The target is a bacterial antitoxin.

Target sequence: MDALTYSYTRQHLTAVMDQVNEDRAPVLVTRQNGKPVVMMSLDDYNALEETAYLLRSPENARRLAASIEQLRRGGGQARELDEGNETPDAD

Starting minibinder sequence: SDSAERKYYFLAVLLARPGTPEQNKLASKIYEFAIELAEKNGQKQIAEFIKEQFEEFQKEIAQ

Folding the sequences together gives this model.
Amino acid sequence: MDALTYSYTRQHLTAVMDQVNEDRAPVLVTRQNGKPVVMMSLDDYNALEETAYLLRSPENARRLAASIEQLRRGGGQARELDEGNETPDAD
Amino acid sequence: SDSAERKYYFLAVLLARPGTPEQNKLASKIYEFAIELAEKNGQKQIAEFIKEQFEEFQKEIAQ
Repeated sequence: MDALTYSYTRQHLTAVMDQVNEDRAPVLVTRQNGKPVVMMSLDDYNALEETAYLLRSPENARRLAASIEQLRRGGGQARELDEGNETPDAD
Repeated sequence: SDSAERKYYFLAVLLARPGTPEQNKLASKIYEFAIELAEKNGQKQIAEFIKEQFEEFQKEIAQ
């Protein structure tokens, strides 16, 4: 993950653009007196735009929302436990 | 990969462009997930950036 200053990005713009495209990883560009921006490859932007279009389907939207909710919870249900401490087996 | 939080952030932004109530609800969940991923991955600057964008988004849809 890269957060880069404006000054660094300005000096190395071609290299930063190449890195964004090759790594397929957007970078955050920070400024002292301005809002930061994110730089992303066109290919990644187009893929995300296609995904956003598919999520206009209520069925797809509900499915993604449910998947996100499960991941945020850790995929399980809370349980009350009595006070057993177990020692995990190594290996 | 390690860029997932940034890509989810952009997905939320793009989804909210039409601004329907249903899409704004989904966009909010995606914003929250992107923040959690950034924090989980130790990416403090990205997490703070997304939090700021989420707060602006929430103000816009609150009218």

All structures and binding outcomes here come from computed models of the complex, not from measurement.

## Candidate 1: Ser3 to Tyr, Phe33 to Met

The parent, meaning the best design so far, is initially the starting binder. Its Ser3 hydrogen-bonds to the backbone of target Arg24 and touches Ala25, while its Phe33 rests against target Ile68, Leu71 and Arg72. Predicted affinity is lower with these mutations. No reliable binding pose emerges, and either change could be responsible.

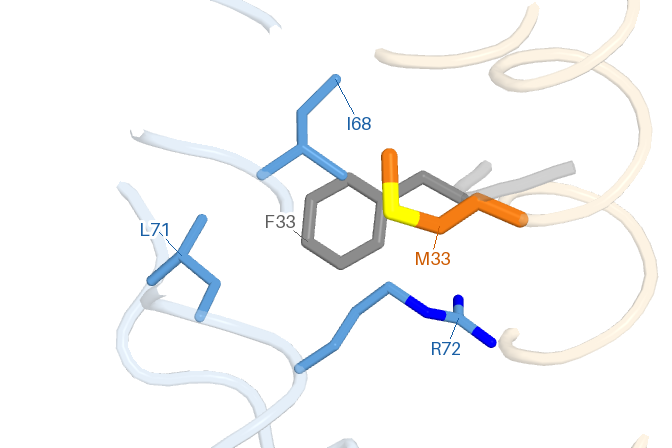
Phe33 to Met near target Ile68, Leu71 and Arg72, with the old side chain gray, the new one orange and target residues blue. Only one of the repeated predictions is pictured each time, with dashes for its possible hydrogen bonds; the text goes by what most predictions agree on, which may be fewer bonds.

## Candidate 2: Phe49 to His

Phe49, in the binder's third helix, leans on target Leu28. The calculation disfavors histidine here. The binder can no longer be placed with confidence, perhaps because a smaller, polar ring is a poor partner for leucine.

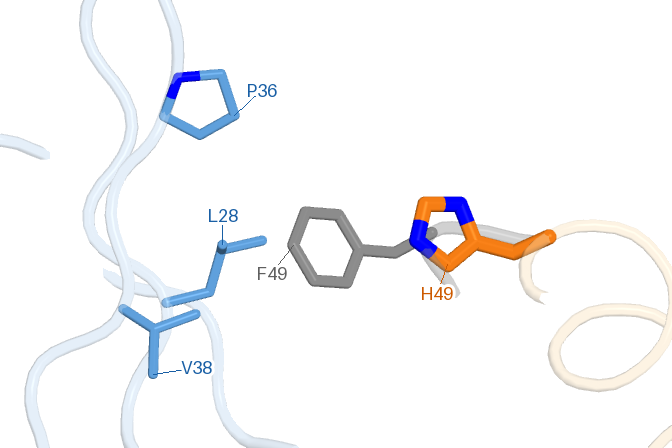
Phe49 to His near target Leu28, Pro36 and Val38.

## Candidate 3: Lys7 to Arg

Lys7, in the binder's first helix, forms a salt bridge with target Asp44 and a hydrogen bond to the Arg24 backbone. Predicted affinity is about the same, so the parent stays. Arginine, also long and positive, keeps both interactions. Elsewhere, binder Phe10 gains contact with target Leu48, while binder Ser3 loses its hydrogen bond.

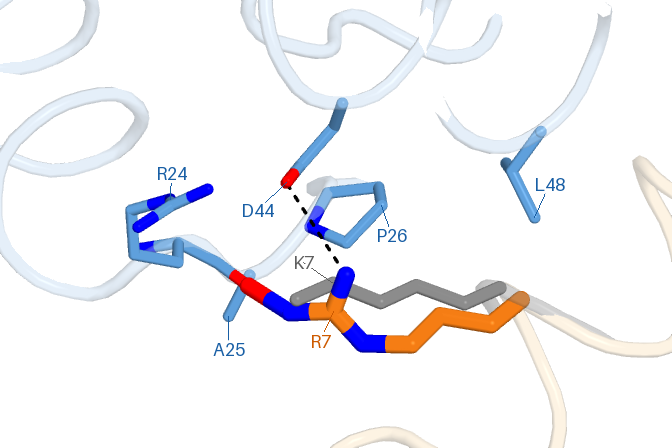
Lys7 to Arg near target Arg24, Pro26, Asp44 and Leu48.

## Candidate 4: Arg6 to Leu, Leu11 to Ser

In the binder's first helix, Arg6 touches target Met1 and Pro26, and Leu11 sits against target Thr51, Ala52 and Leu55. The pair is strongly disfavored by the calculation, and no dependable pose results. Serine would cover that largely nonpolar patch poorly, though this candidate cannot separate the two mutations.

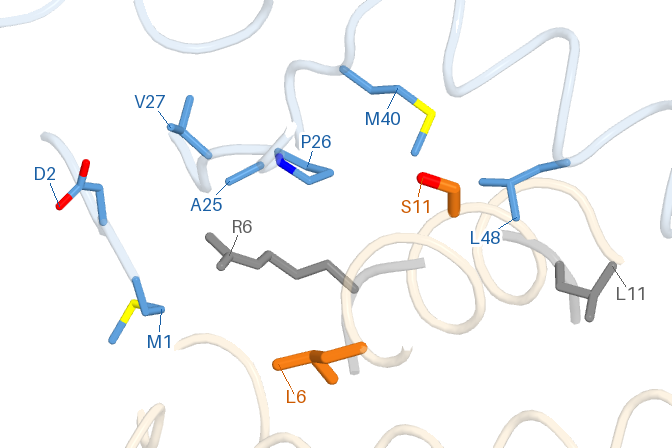
Arg6 to Leu and Leu11 to Ser, laid onto the parent's pose, with target Met1, Pro26, Met40 and Leu48.

## Candidate 5: Phe33 to Asn

Phe33 projects from the binder's second helix onto target Ile68, Leu71 and Arg72. Asparagine lowers predicted affinity and leaves the pose uncertain. A short, polar amide probably cannot replace the ring's broad hydrophobic surface.

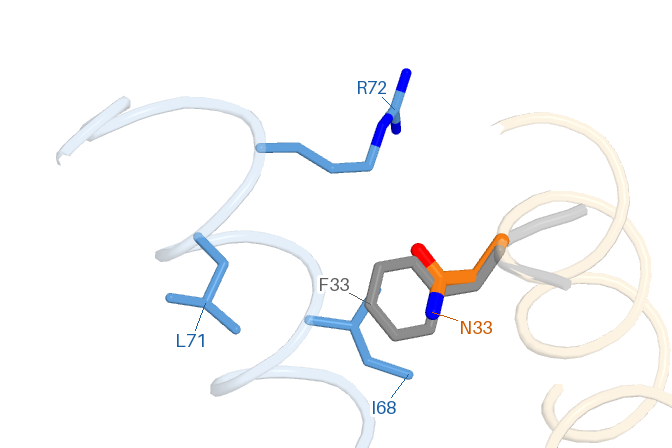
Phe33 to Asn near target Ile68, Leu71 and Arg72.

## Candidate 6: Leu15 to Val

Leu15, in the binder's first helix, contacts target Leu55. Predicted affinity is much higher with valine, and this candidate becomes the parent.

Val15 touches target Ala52 as well as Leu55. Binder Lys7 now meets target Pro26, and binder Pro18 meets target Arg56. In exchange, binder Ser3 loses its hydrogen bond, and binder Leu26 leaves target Leu55 and Ala65. The shorter side chain may let the helices settle together more comfortably while keeping the contact nonpolar.

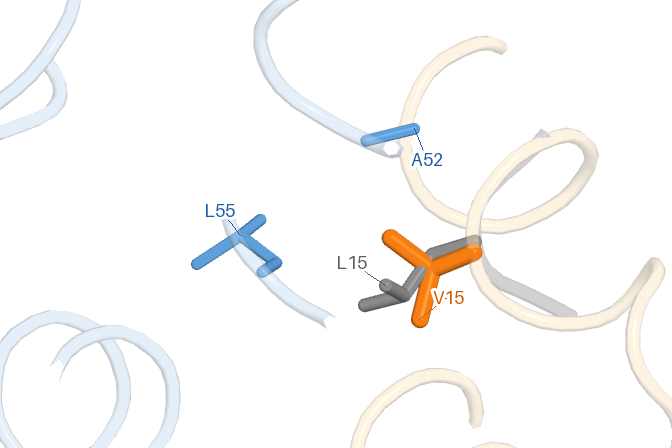
Leu15 to Val near target Ala52 and Leu55.

## Candidate 7: Phe33 to Met

In the new parent, Phe33 still lies against target Ile68, Leu71 and Arg72. Methionine, this time on its own, is disfavored by the calculation. It keeps the contacts with Ile68 and Leu71 but loses Arg72. Since asparagine is also disfavored, the site seems to need the ring's size and shape as well as its hydrophobicity.

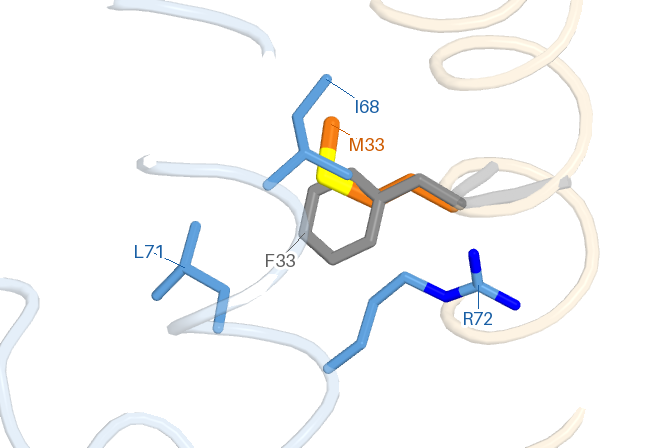
Phe33 to Met near target Ile68, Leu71 and Arg72.

## Candidate 8: Ser3 to Asn, Leu14 to Phe

Binder Ser3 touches target Ala25, and Leu14, in the binder's first helix, touches target Leu48 and Glu49. The calculation favors this pair, and both mutations carry forward.

The pose shifts, with Phe14 adding target Tyr45 and Asn3 making no stable contact. Binder Phe10 gains target Met1 and Pro26, while binder Arg6 leaves Pro26 and binder Lys7 loses its hydrogen bond to target Arg24. Aromatic packing against Tyr45 may help, but neither mutation can be credited alone.

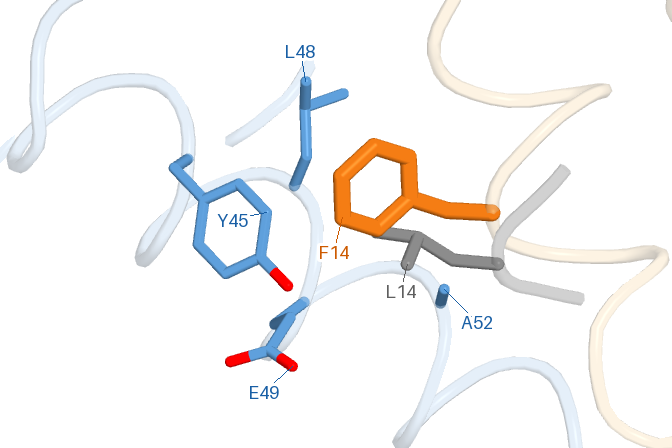
Leu14 to Phe near target Tyr45, Leu48, Glu49 and Ala52.

## Candidate 9: Arg17 to Lys, Tyr31 to Phe

Binder Arg17 forms a salt bridge with target Glu49, whereas binder Tyr31 has no lasting target contact. Predicted affinity is essentially unchanged, and the parent is kept. Lysine preserves the bridge and Phe31 stays out of the interface, which probably explains the tolerance.

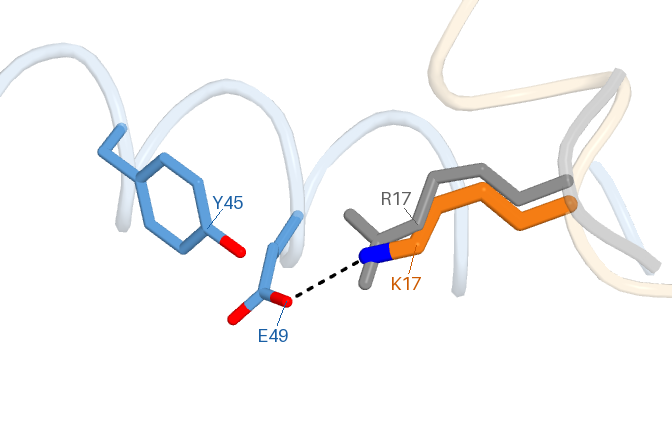
Arg17 to Lys near target Tyr45 and Glu49.

## Candidate 10: Phe14 to Asp, Leu26 to Pro

Binder Phe14 covers target Tyr45, Leu48 and Glu49, and Leu26, in the binder's second helix, touches target Ala61. Predicted affinity falls sharply, with no trustworthy pose. Both mutations are plausible causes: aspartate brings a negative charge toward Glu49, and proline tends to disrupt a helix.

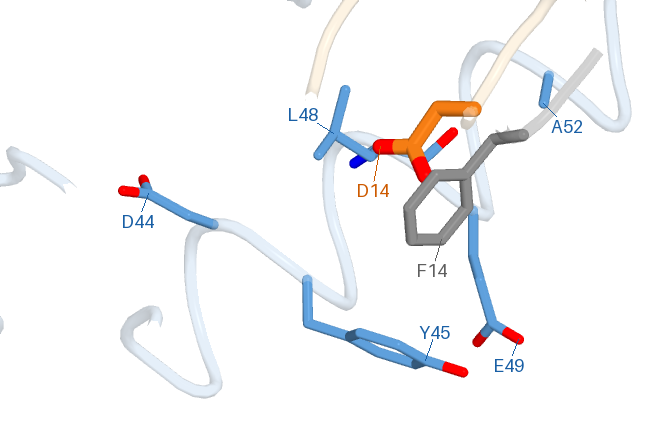
Phe14 to Asp, laid onto the parent's pose, near target Tyr45, Leu48 and Glu49.

## Candidate 11: Phe10 to Ile, Phe14 to Val

Binder Phe10 contacts target Met1, Pro26, Val38, Met40 and Leu48. One turn along, Phe14 contacts target Tyr45, Leu48 and Glu49. Replacing both rings is disfavored by the calculation.

In a shifted pose, Ile10 retains only target Val38, Met40 and Leu48, while Val14 touches target Glu49 and Ala52. The smaller side chains probably cover too little surface, despite gains elsewhere such as binder Leu11 reaching target Leu48.

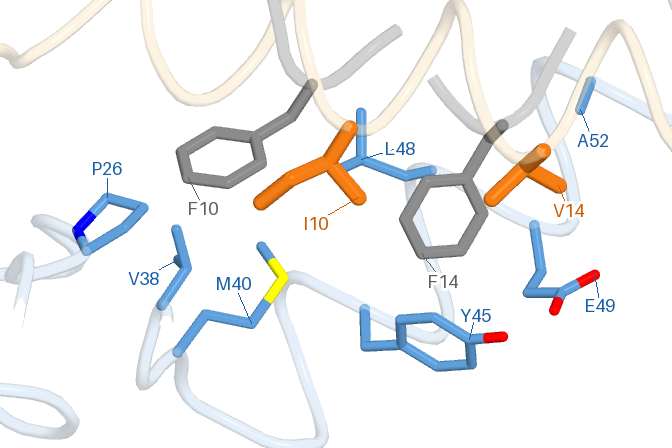
Phe10 to Ile and Phe14 to Val near target Val38, Met40, Tyr45 and Leu48.

## Candidate 12: Arg6 to Ser, Leu37 to Tyr

Binder Arg6 touches target Met1, while Leu37, in the binder's second helix, has no consistent target partner. Predicted affinity is much lower. Neither new residue holds a target contact, and the pose moves. Binder Pro18 and Glu36 lose their packing against target Arg56 and Arg72, respectively, although the third helix gains contacts. The cost may be indirect, and it cannot be assigned to either mutation.

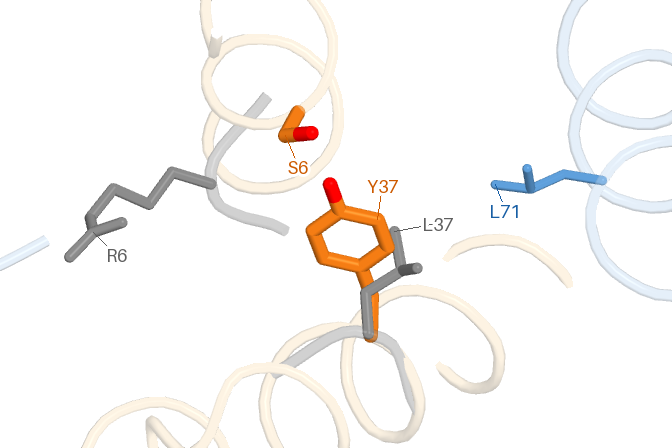
Arg6 to Ser and Leu37 to Tyr, with the parent laid onto the new pose and target Leu71 drawn.

## Candidate 13: Phe14 to His, Glu32 to Ser

Binder Phe14 sits on target Tyr45, Leu48 and Glu49, and binder Glu32 forms a salt bridge with target Arg72. The calculation strongly disfavors this combination.

In the altered pose, His14 keeps Tyr45 and hydrogen-bonds to Glu49 but loses Leu48. Ser32 only grazes Arg72, and binder Glu36 stops packing against it. New hydrogen bonding apparently does not repay the lost nonpolar contact and charge pairing.

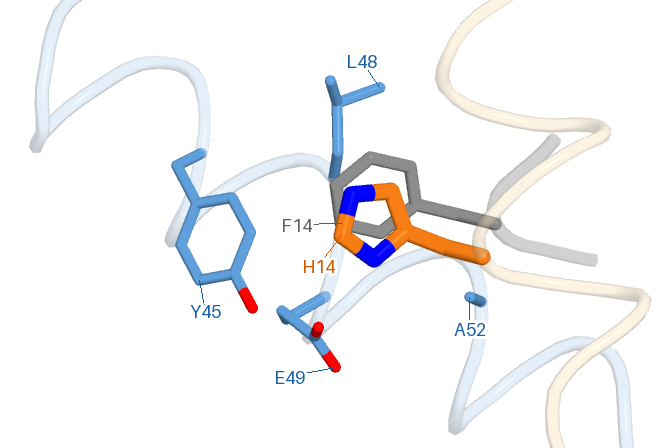
Phe14 to His near target Tyr45, Leu48, Glu49 and Ala52.

## Candidate 14: Phe14 to Gln

Here only binder Phe14 changes, removing the ring from target Tyr45, Leu48 and Glu49. Predicted affinity is lower. Glutamine merely brushes target Glu49 and Ala52, and as the pose shifts, binder Phe10 loses target Met1, Pro26 and Val38. This suggests that a sizeable nonpolar residue at position 14 also helps seat its neighbors.

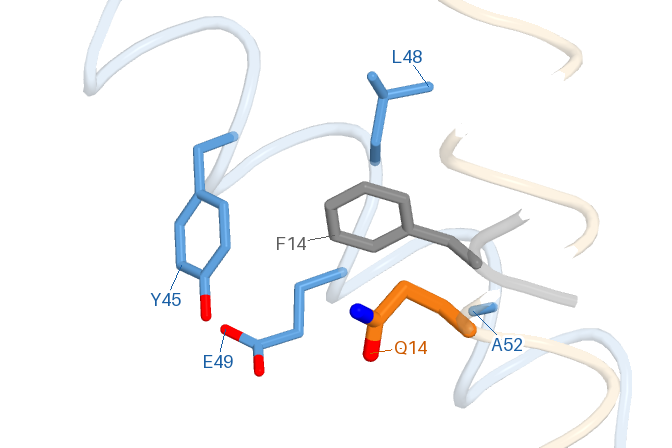
Phe14 to Gln near target Tyr45, Leu48, Glu49 and Ala52.

## Candidate 15: Ser1 to Glu

Ser1, at the binder's N-terminus, has no persistent target contact. Glutamate is disfavored by the calculation. It finds no partner either, so the contacts do not explain the result. Longer-range repulsion from the target's acidic tail is one possibility.

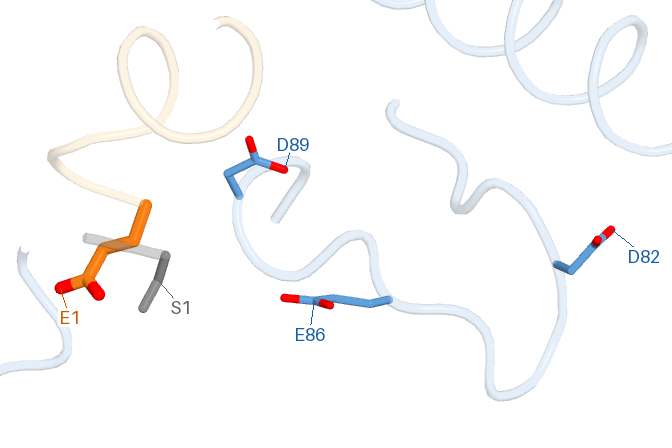
Ser1 to Glu with target Asp82, Glu86 and Asp89.

## Candidate 16: Arg6 to Leu

Binder Arg6 touches only target Met1 in this parent. Leucine raises predicted affinity, making this the new parent.

The pose adjusts, and Leu6 lies against target Pro26 and Val27. Binder Asn3 and Lys7 gain hydrogen bonds to the backbones of target Pro26 and Arg24, respectively. Meanwhile, binder Phe10 loses some packing, and binder Asp2 approaches the like-charged target Glu80. Leucine probably suits this nonpolar patch better than arginine does. That points toward Leu11 to Ser as the problem in candidate 4, although the parent differs.

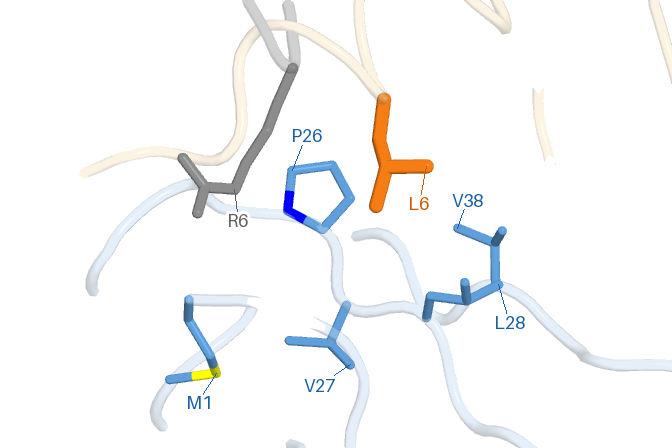
Arg6 to Leu near target Met1, Pro26, Val27 and Leu28.

## Candidate 17: Asp2 to Asn

Binder Asp2 sits near target Glu80, and both are negatively charged. Neutral asparagine leaves predicted affinity about level and is not carried forward. It lightly touches target Asp23 through Pro26, while binder Phe14 loses a contact with target Ala52. The repulsion may cost little at a flexible chain end.

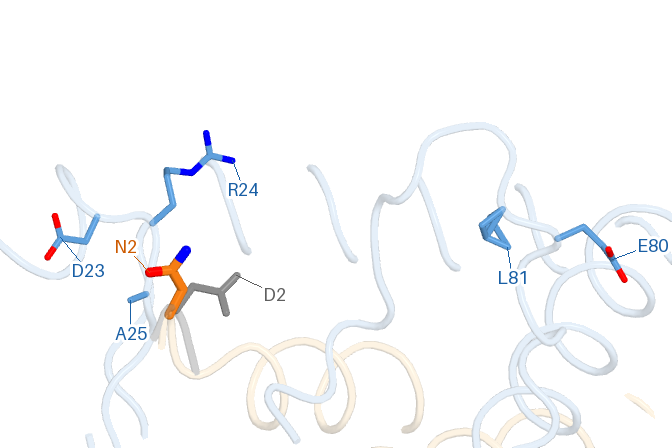
Asp2 to Asn near target Asp23, Arg24, Ala25 and Glu80.

## Candidate 18: Asp2 to Lys, Phe14 to Leu

Binder Asp2 neighbors target Glu80, and binder Phe14 contacts target Tyr45, Leu48, Glu49 and Ala52. The calculation shows no clear preference, so the parent stands. Lys2 forms a salt bridge with target Asp23, while Leu14 keeps only Leu48 and Glu49. The bridge may offset the lost packing, or leucine may simply serve nearly as well as phenylalanine.

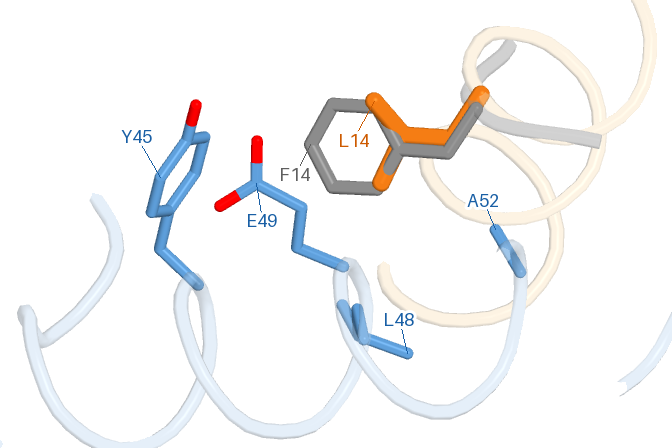
Phe14 to Leu near target Tyr45, Leu48, Glu49 and Ala52.

## Candidate 19: Lys29 to Arg, Gln45 to Leu

Binder Lys29 touches target Ala65. Binder Gln45 rests on target Asp2 and Ala3, with its backbone hydrogen-bonded to that aspartate. Predicted affinity hardly moves, and neither mutation is kept. All these contacts survive, probably because they depend little on side-chain identity.

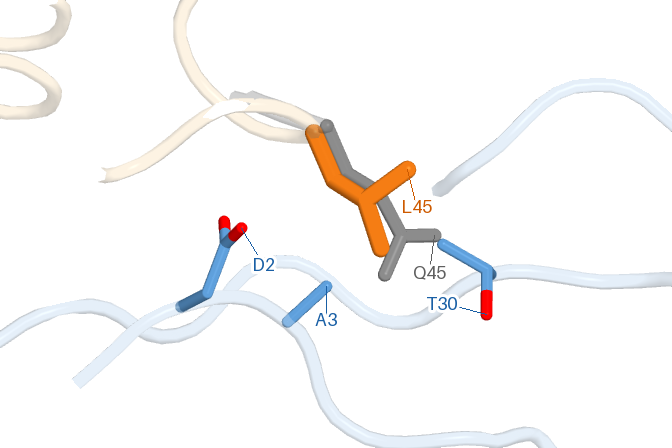
Gln45 to Leu near target Asp2, Ala3 and Thr30.

## What the target wants

The best design overall is candidate 16, which carries Ser3 to Asn, Arg6 to Leu, Leu14 to Phe and Leu15 to Val. Its interface is confidently modeled, and its predicted affinity is much higher than the starting binder's.

Final sequence: SDNAELKYYFLAVFVARPGTPEQNKLASKIYEFAIELAEKNGQKQIAEFIKEQFEEFQKEIAQ

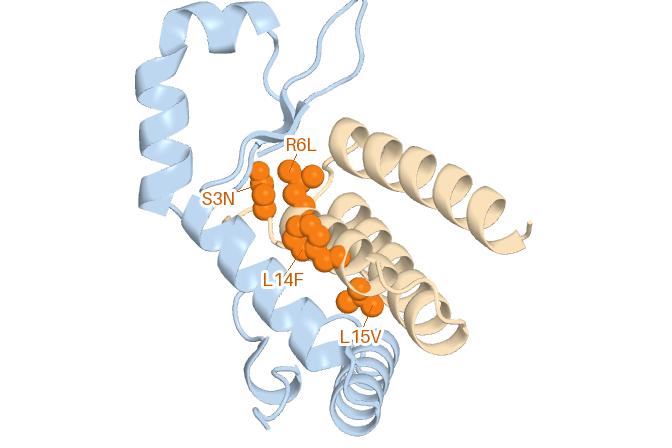
The final complex, with the target pale blue, the binder pale orange and side chains that differ from the start as orange spheres.

The predictions favor a nonpolar face on the binder's first helix, with each side chain sized to its site. Leu6 meets target Pro26 and Val27, Phe10 meets target Val38 and Met40, and Leu11 and the compact Val15 meet target Ala52 and Leu55. Position 14 suits a large hydrophobic residue against target Leu48, either phenylalanine or possibly leucine. On the binder's other helices, phenylalanine is preferred at position 33, against target Ile68 and Leu71, and at position 49, against target Leu28.

Around this core, the favored models pair positive residues at binder positions 7 and 17 with target Asp44 and Glu49, and binder Glu32 and Glu36 with target Arg72. Swaps between lysine and arginine appear tolerated. The predictions argue against polar replacements in the core, shrinking positions 10 and 14 together, glutamate at position 1 and, less certainly, proline in the second helix.